The target is the ATP-dependent Clp protease adapter protein ClpS.

Target sequence: MHAHSQTRLTFNQDPPHEQEDGASGLAVEEAKPILQAPPMYKVVLFNDDYTPMDFVVEVLETFFSLNRELATKIMLTVHTEGRAVCGLFTRDIAETKATQVNQYARESQHPLLCEIEKDG

Starting nanobody, numbered sequentially rather than by an antibody scheme: EVQLVESGGGLVQPGRSLTLSCAASGFDVRYYLVGWYRQAPGKQRELVAAIILDYIEYADSVKGRFTISRDNAKNSIYLQMNSLRPEDTALYYCARSLYLRGPGNPDVWGQGTQVTVSS

Predicted starting complex, target first:
């Protein structure tokens, strides 16, 4: 009977460590660079003479997940101010959004221009 | 089919008021830049006023006298014309702007309603 030996307490007695808290806390603190916000980028649309207004609204709804009212307001800002910010993203996402918008515009034969700008 | 139908034109004396109506069908008038244009004899067609959502634009010559408005339930826009002058005499058109630059190039026009201001 190994009950005492199997009661080798060393391996059966304390598995219930909350294995997430201390390590999670330390990992979070060890990841202090995570507390530094990444640089953010504006995705910006520019006015032109030939892109239809409803195409701009479609772009904003499709690629920026805006509802029709907000998309229309941003389109109006492009019209009235010459440019409008569509969203704020990390660089990789902002570049992807601008590329998608420009490709869709060109496939639809519109000159609509989308660019990114560093925020700040 | 996208259509715009104007009404409310007529002969009025100077200083009086008139309301023009434009009924839109085939699109939601809230989300498009829709406006009033006019063409006087011998002159080029010119913007009078335009509206989209809460944005309103007026020609300088009518500011303070004319008011554009929209009734979303009727899918219609209106032009209230006060203090009318003989130089307001024109064929008035309702039109929808197509391009991002704004009201310079409408894609859909109504047939027009005549406004004549004379004593």

All structures and binding outcomes here are computed predictions, and none has been checked by experiment.

## Step 1: position 31

The first mutation puts isoleucine in place of Tyr31, a binder residue in CDR1 that rests against Arg68, Glu69 and Thr72 on a target helix. Once this change is made, the binder is predicted to grip ClpS more loosely than its parent, the starting design.

The variant has no reliable placement on the target, so its contacts cannot be read. A short, branched side chain may fail to cover the surface that the ring spans. Tyr31 stays.

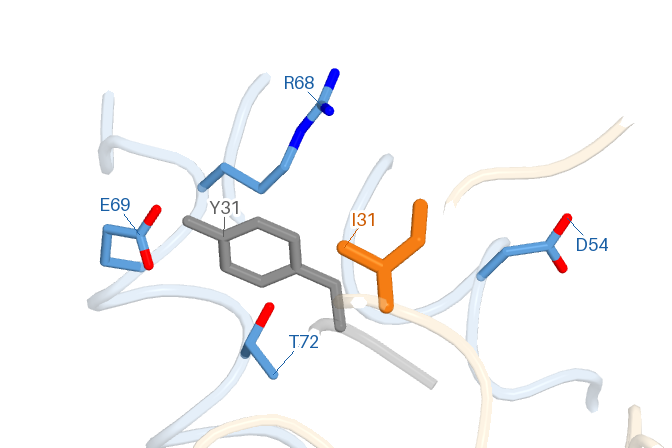
Isoleucine (orange) in place of binder Tyr31 (gray), with target Asp54, Arg68, Glu69 and Thr72 in blue. Throughout, dashed lines are the polar contacts of just the one model drawn; a bond that most other predictions lack is treated as absent in the text.

## Step 2: position 99

In the binder's CDR3, isoleucine goes in place of Tyr99, which lies against Tyr50 in a target loop. There is reason to expect that this makes binding weaker.

The modelled complex is too uncertain to show what isoleucine touches. Losing the contact between aromatic side chains is one possible cost. The parent is unchanged.

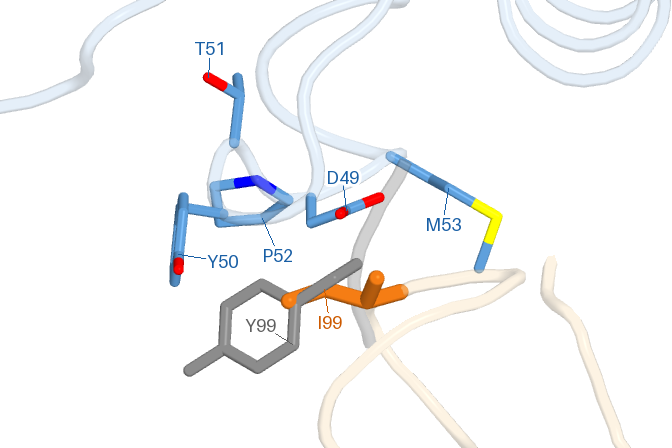
Isoleucine in place of binder Tyr99, beside the target stretch from Asp49 to Met53.

## Step 3: position 31

Valine in place of binder Tyr31 removes the ring that meets target Arg68, Glu69 and Thr72. If this mutation is made, the nanobody is expected to bind worse.

No dependable bound arrangement emerges. Valine branches close to the backbone like isoleucine and is shorter still, so it plausibly has the same trouble reaching across the helix. The mutation is dropped.

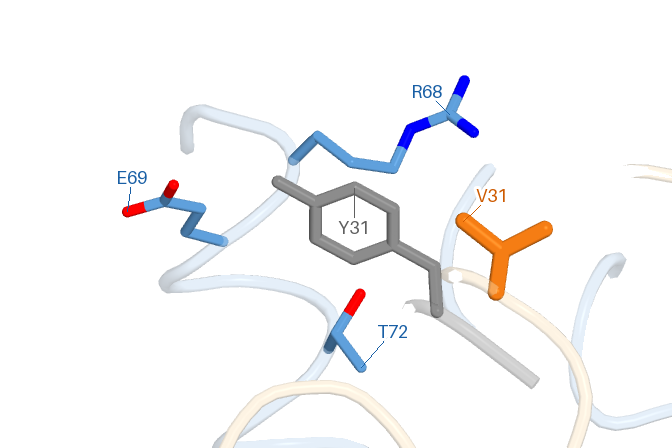
Valine in place of binder Tyr31, near target Arg68, Glu69 and Thr72.

## Step 4: position 31

Glutamine in place of binder Tyr31 offers a flexible, polar side chain to the same target patch of Arg68, Glu69 and Thr72. Against ClpS, this variant is predicted to perform worse than the parent.

Its position on the target is unresolved. Although the patch is polar, an ability to hydrogen-bond does not seem enough to replace a broad, flat ring. The tyrosine is retained.

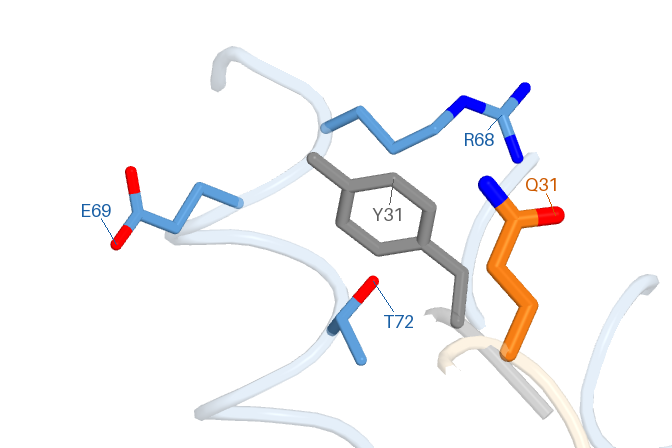
Glutamine in place of binder Tyr31, with target Arg68, Glu69 and Thr72.

## Step 5: position 102

Tryptophan goes in place of Gly102, a binder CDR3 residue that only grazes target Met53 and His79. Note on this mutation: predicted binding goes up.

Trp102 itself makes no lasting contact with the target, but the interface shifts elsewhere. Binder Leu53 gains target Leu76, and binder Tyr99 gains target Thr51 and Pro52. Meanwhile binder Tyr32 eases away from target Asp54, and binder Leu100 loses its contact with target Asn47 and its backbone hydrogen bond to target Thr51. The benefit is probably indirect, since replacing a flexible glycine can change how a loop sits. This variant becomes the parent.

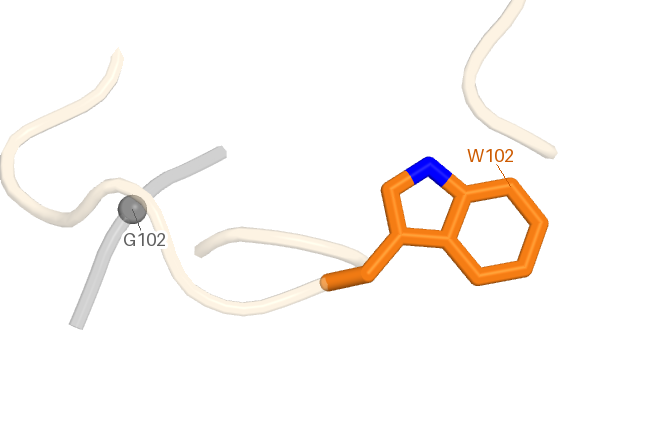
Tryptophan in place of binder Gly102, with the old binder overlaid on the new pose and no target residue near enough to draw.

## Step 6: position 98

Glutamate goes in place of Leu98 in the binder's CDR3, where the backbone hydrogen-bonds to the backbone of target Met53. The likely effect, as modelled, is weaker binding.

Glu98 keeps that bond, so the contacts do not explain the decline. A negative charge may be unwelcome near target Asp54, though this is conjecture. Leu98 remains.

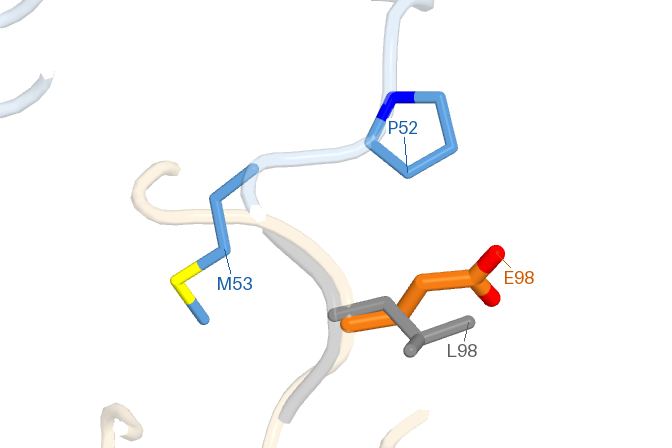
Glutamate in place of binder Leu98, next to target Pro52 and Met53.

## Step 7: position 31

Asparagine in place of binder Tyr31 sets a small amide where the ring covers target Arg68, Glu69 and Thr72. With this mutation made, the binder is predicted to hold the target far more loosely than the parent does.

The complex cannot be modelled with confidence. Asparagine has little reach and little nonpolar surface, which may leave it especially ill suited to stand in for tyrosine. It is not carried forward.

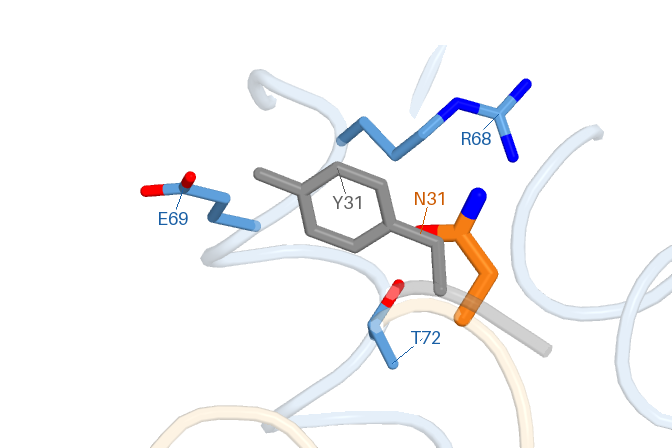
Asparagine in place of binder Tyr31, alongside target Arg68, Glu69 and Thr72.

## Step 8: positions 31, 55 and 100

The binder takes leucine in place of Tyr31, phenylalanine in place of Tyr55 in CDR2, and phenylalanine in place of Leu100 in CDR3. In the parent, the first touches target Arg68, Glu69 and Thr72, the second target Thr80, and the third target Met53 and His79. There is reason to expect that the combination weakens binding.

Leu31 keeps target Glu69 and Thr72 but loses Arg68. Phe55 adds target Leu76 and His79, Phe100 adds target Met75 and Leu76, and binder Arg30 forms a salt bridge with target Glu69. Added contacts thus need not mean a better design. Losing Tyr31 may outweigh them, but the three effects cannot be separated. None of the mutations is kept.

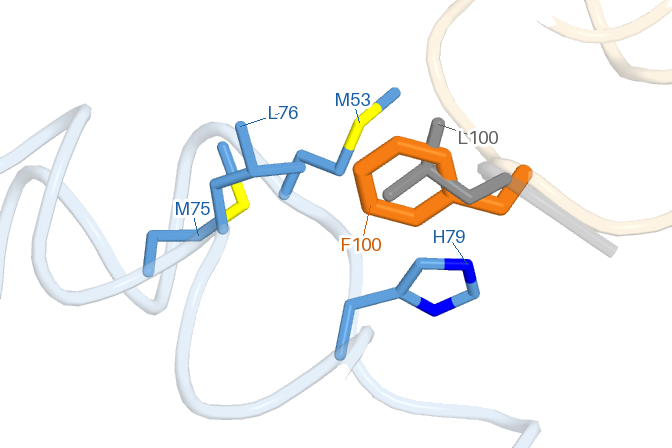
Phenylalanine in place of binder Leu100, among target Met53, Met75, Leu76 and His79.

## Step 9: position 53

Threonine goes in place of the binder's Leu53, a CDR2 residue lying along target Thr72, Lys73 and Leu76. If this change is made, the nanobody is predicted to bind much worse.

No trustworthy pose results. Leucine can cover both target Leu76 and the hydrocarbon stem of Lys73, and the shorter, more polar threonine probably cannot supply that hydrophobic packing. The parent stands.

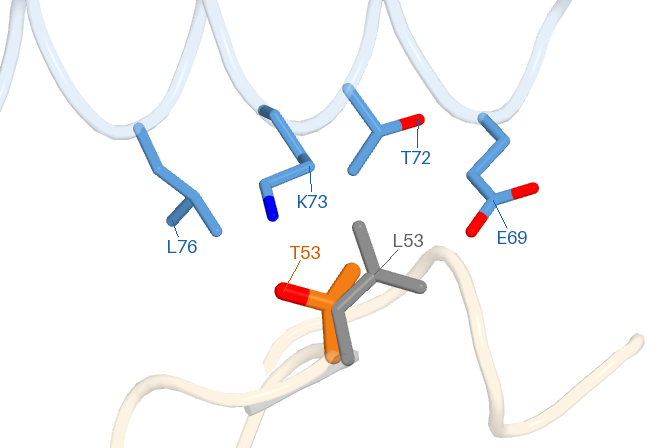
Threonine in place of binder Leu53, with target Glu69, Thr72, Lys73 and Leu76.

## Step 10: position 99

Methionine goes in place of binder Tyr99, which in this parent spans target Tyr50, Thr51 and Pro52. Against the target, the variant's computed performance is on par with the parent's.

Met99 reaches the same residues, suggesting that a long, flexible nonpolar chain can substitute for the ring in this setting. With no clear gain, Tyr99 is kept.

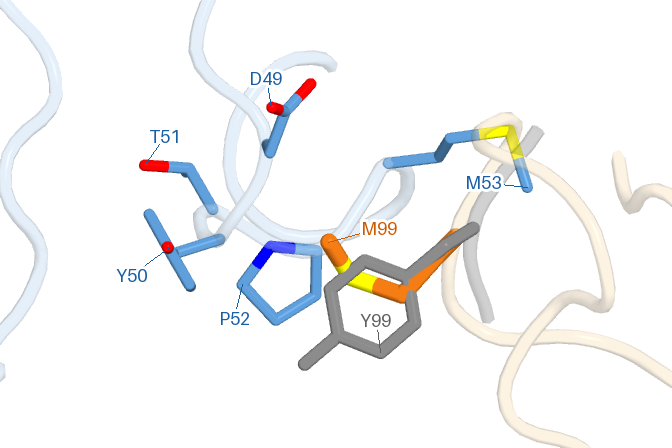
Methionine in place of binder Tyr99, by target Tyr50, Thr51, Pro52 and their neighbours.

## Step 11: position 98

Methionine goes in place of binder Leu98, whose link to the target is a backbone hydrogen bond with Met53. Note on this swap: modelled binding goes down.

The bond persists, and binder Arg101 gains a salt bridge with target Asp49, so the contacts leave the loss unexplained. Because methionine is neutral, charge alone cannot account for both setbacks at this position. The parent keeps Leu98.

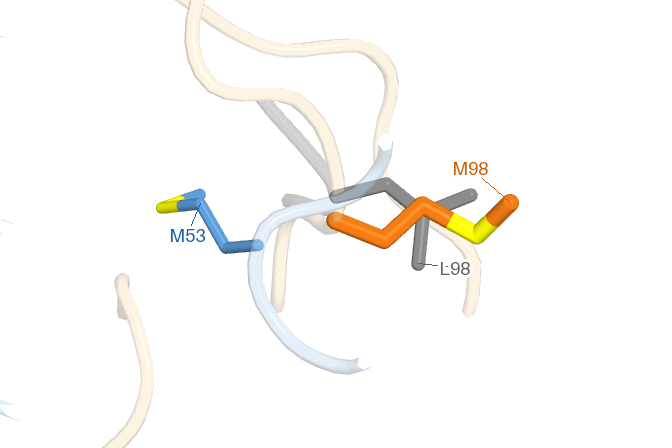
Methionine in place of binder Leu98, beside target Met53.

## Step 12: position 99

Leucine in place of binder Tyr99 presents a compact hydrophobic group where the ring meets target Tyr50, Thr51 and Pro52. The expected effect is that binding gets neither stronger nor weaker.

Leu99 touches only target Tyr50. In this parent, nonpolar contact with that residue may be sufficient. Tyr99 carries on.

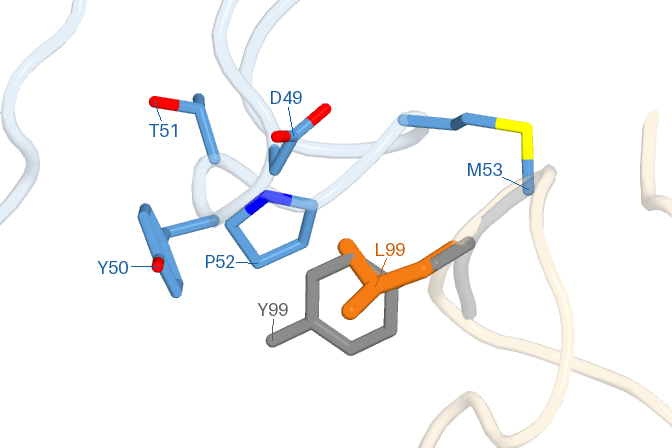
Leucine in place of binder Tyr99, with target residues Asp49 through Met53.

## Step 13: position 103

Tyrosine goes in place of Pro103, a binder CDR3 residue with no consistent target contact. Once it is introduced, the binder is predicted to grip ClpS more tightly than the parent does.

Tyr103 has no regular partner on the target either, so contacts give no explanation. Removing proline's backbone constraint might let the loop settle more favorably. The new parent carries both Trp102 and Tyr103.

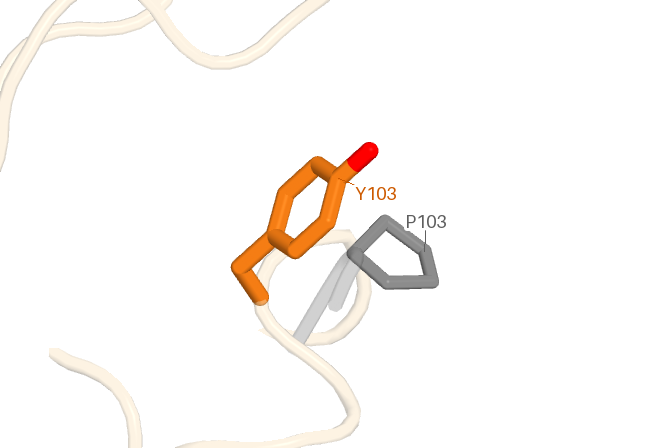
Tyrosine in place of binder Pro103, with no target residue close enough to show.

## Step 14: position 31

Aspartate in place of binder Tyr31 brings a negative charge to the position facing target Arg68, Glu69 and Thr72. There is reason to expect that this makes binding far weaker.

The binder finds no convincing placement. Aspartate could in principle pair with target Arg68, but it is short, like asparagine, and may also be repelled by target Glu69. The mutation is discarded.

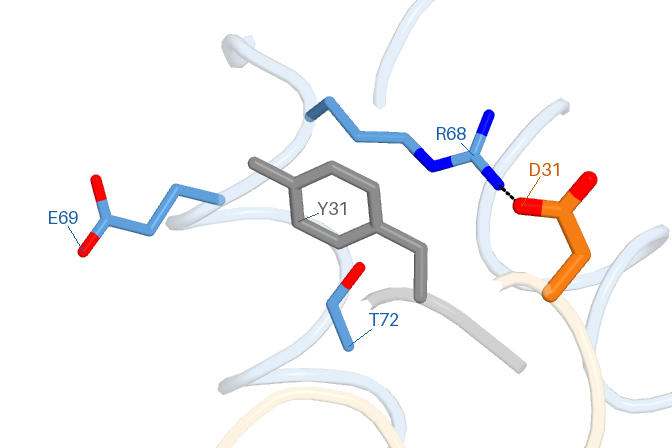
Aspartate in place of binder Tyr31, near target Arg68, Glu69 and Thr72.

## Step 15: position 99

Methionine again goes in place of binder Tyr99, now with Tyr103 in the same loop. The outgoing ring still covers target Tyr50, Thr51 and Pro52. If the mutation is made in this parent, the binder is predicted to bind far worse.

Met99 now meets only target Tyr50. The same mutation is neutral in step 10, so its effect appears to depend on binder residue 103. The narrower contact is not a full explanation, since leucine narrows it without penalty in step 12. Tyr99 stays.

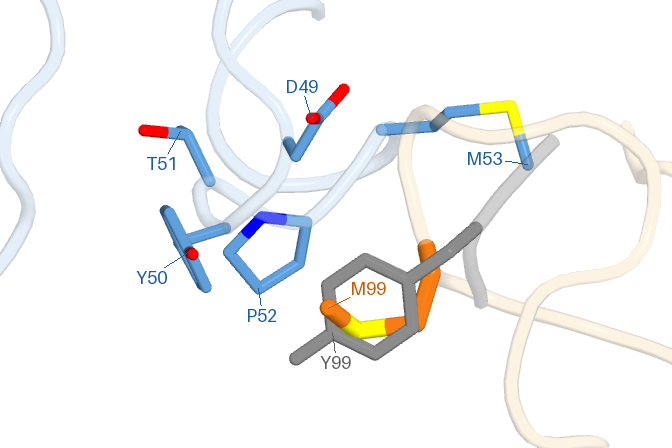
Methionine in place of binder Tyr99, shown with the target segment from Asp49 to Met53.

## Step 16: position 100

Tryptophan goes in place of binder Leu100, which sits against target Met53 and His79. Against ClpS, this variant is predicted to perform far better than the parent.

Trp100 keeps those partners and extends to target Leu76 and Thr80. Its large indole ring probably fills the space among these helical residues more completely, burying nonpolar surface beyond leucine's reach. Trp100 joins the parent.

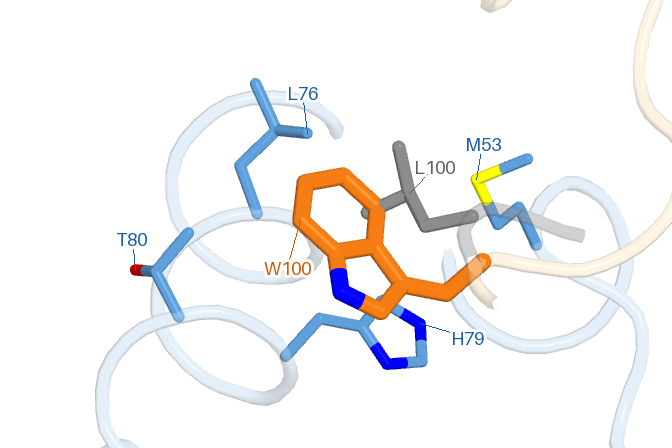
Tryptophan in place of binder Leu100, among target Met53, Leu76, His79 and Thr80.

## Step 17: positions 29, 99 and 100

The binder receives leucine in place of Val29, glycine in place of Tyr99 and leucine in place of Trp100. Val29, in CDR1, has no stable target contact. Tyr99 covers target Tyr50, Thr51 and Pro52, while Trp100 meets target Met53, Leu76, His79 and Thr80. Note on this set: predicted binding drops steeply.

The resulting pose is too doubtful to interpret. Stripping adjacent aromatic side chains from CDR3 is a plausible cause, and step 16 suggests that losing Trp100 contributes, but each mutation's share is unknown. All three are set aside.

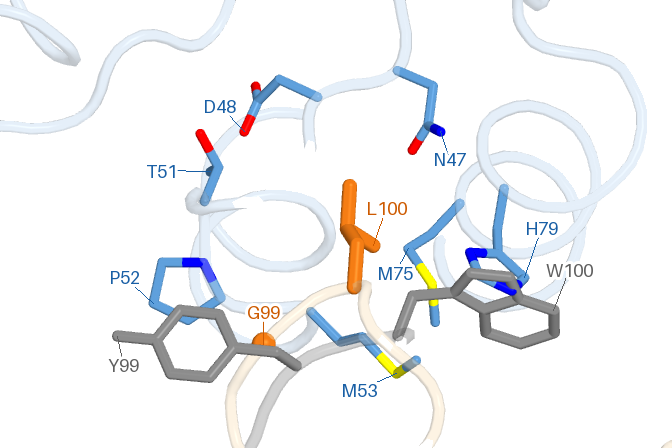
Leucine in place of binder Trp100 and glycine in place of binder Tyr99, with target residues including Thr51, Pro52, Met53, Met75 and His79.

## Step 18: position 55

Valine goes in place of binder Tyr55, which leans on target Thr80. The likely effect, by prediction, is that binding gets weaker.

Val55 loses target Thr80 and merely brushes Leu76. It seems too short to bridge the gap from CDR2 to the helix. The parent retains Tyr55.

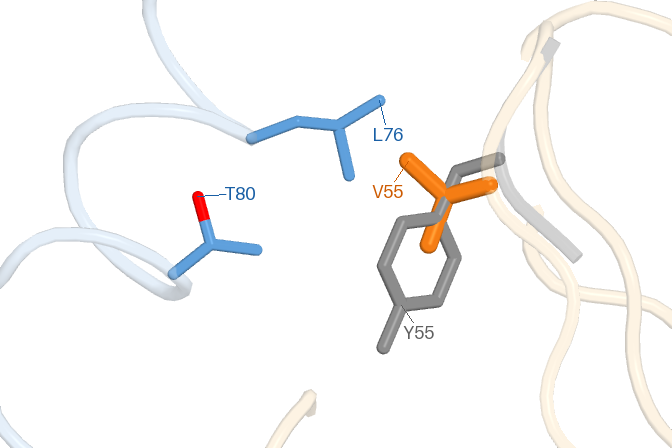
Valine in place of binder Tyr55, near target Leu76 and Thr80.

## Step 19: positions 32, 98 and 102

The binder takes serine in place of Tyr32, lysine in place of Leu98 and glycine in place of Trp102. Tyr32, in CDR1, only skims target Asp54 and Arg68. Leu98 now rests on target Pro52 as well as bonding to the backbone of target Met53, and Trp102 has no persistent contact. With all three mutations made, the binder is expected to grip the target more tightly than the parent does.

Ser32 makes no sustained contact, Lys98 preserves leucine's interactions, and Gly102 lightly touches target Asp49. Lysine's positive charge might suit the nearby acidic Asp54 of the target, but no mutation is isolated and the contacts do not settle the cause. Trp102 appears dispensable in this combination. All three mutations are kept.

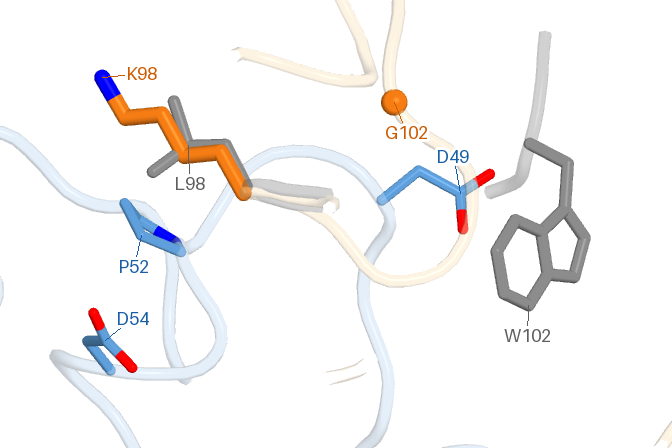
Lysine in place of binder Leu98 and glycine in place of binder Trp102, with target Asp49, Pro52 and Asp54.

## The resulting design

The best design is the one from step 19, which has a confidently modelled interface and is predicted to bind far better than the starting nanobody. It differs from the start by Ser32, Lys98, Trp100 and Tyr103, with position 102 back to glycine.

Final sequence: EVQLVESGGGLVQPGRSLTLSCAASGFDVRYSLVGWYRQAPGKQRELVAAIILDYIEYADSVKGRFTISRDNAKNSIYLQMNSLRPEDTALYYCARSKYWRGYGNPDVWGQGTQVTVSS

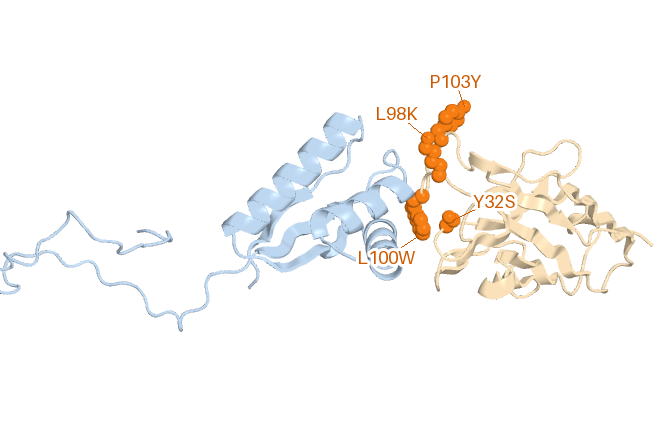
The whole final complex, with the target pale blue, the binder pale orange and the side chains that differ from the start as orange spheres.

## What ClpS wants from a binder

The predictions favor broad aromatic and hydrophobic coverage of the target's helical surface from Arg68 to Thr80, together with its Met53. The clearest gain comes from tryptophan at binder position 100, spanning target Met53, Leu76, His79 and Thr80. Tyrosine is preferred at binder position 31, over target Arg68, Glu69 and Thr72. In CDR2, the predictions favor a hydrophobic leucine at 53 and a side chain with tyrosine's reach at 55. Binder Leu33 and Ile52 also touch this surface, but neither is varied.

On the target loop from Tyr50 to Pro52, binder Tyr99 is the safest choice. Binder position 98 supplies a backbone hydrogen bond to target Met53, and lysine there is supported only as part of a combination. CDR3 residues outside the interface matter too, with tyrosine favored over proline at 103.

The predictions argue against smaller, non-aromatic residues at binder position 31, especially asparagine and aspartate. They also disfavor threonine at 53, valine at 55, glutamate or methionine at 98, and isoleucine at 99. A substitution tolerated in one version of CDR3, such as methionine at 99, needs checking again whenever that loop changes.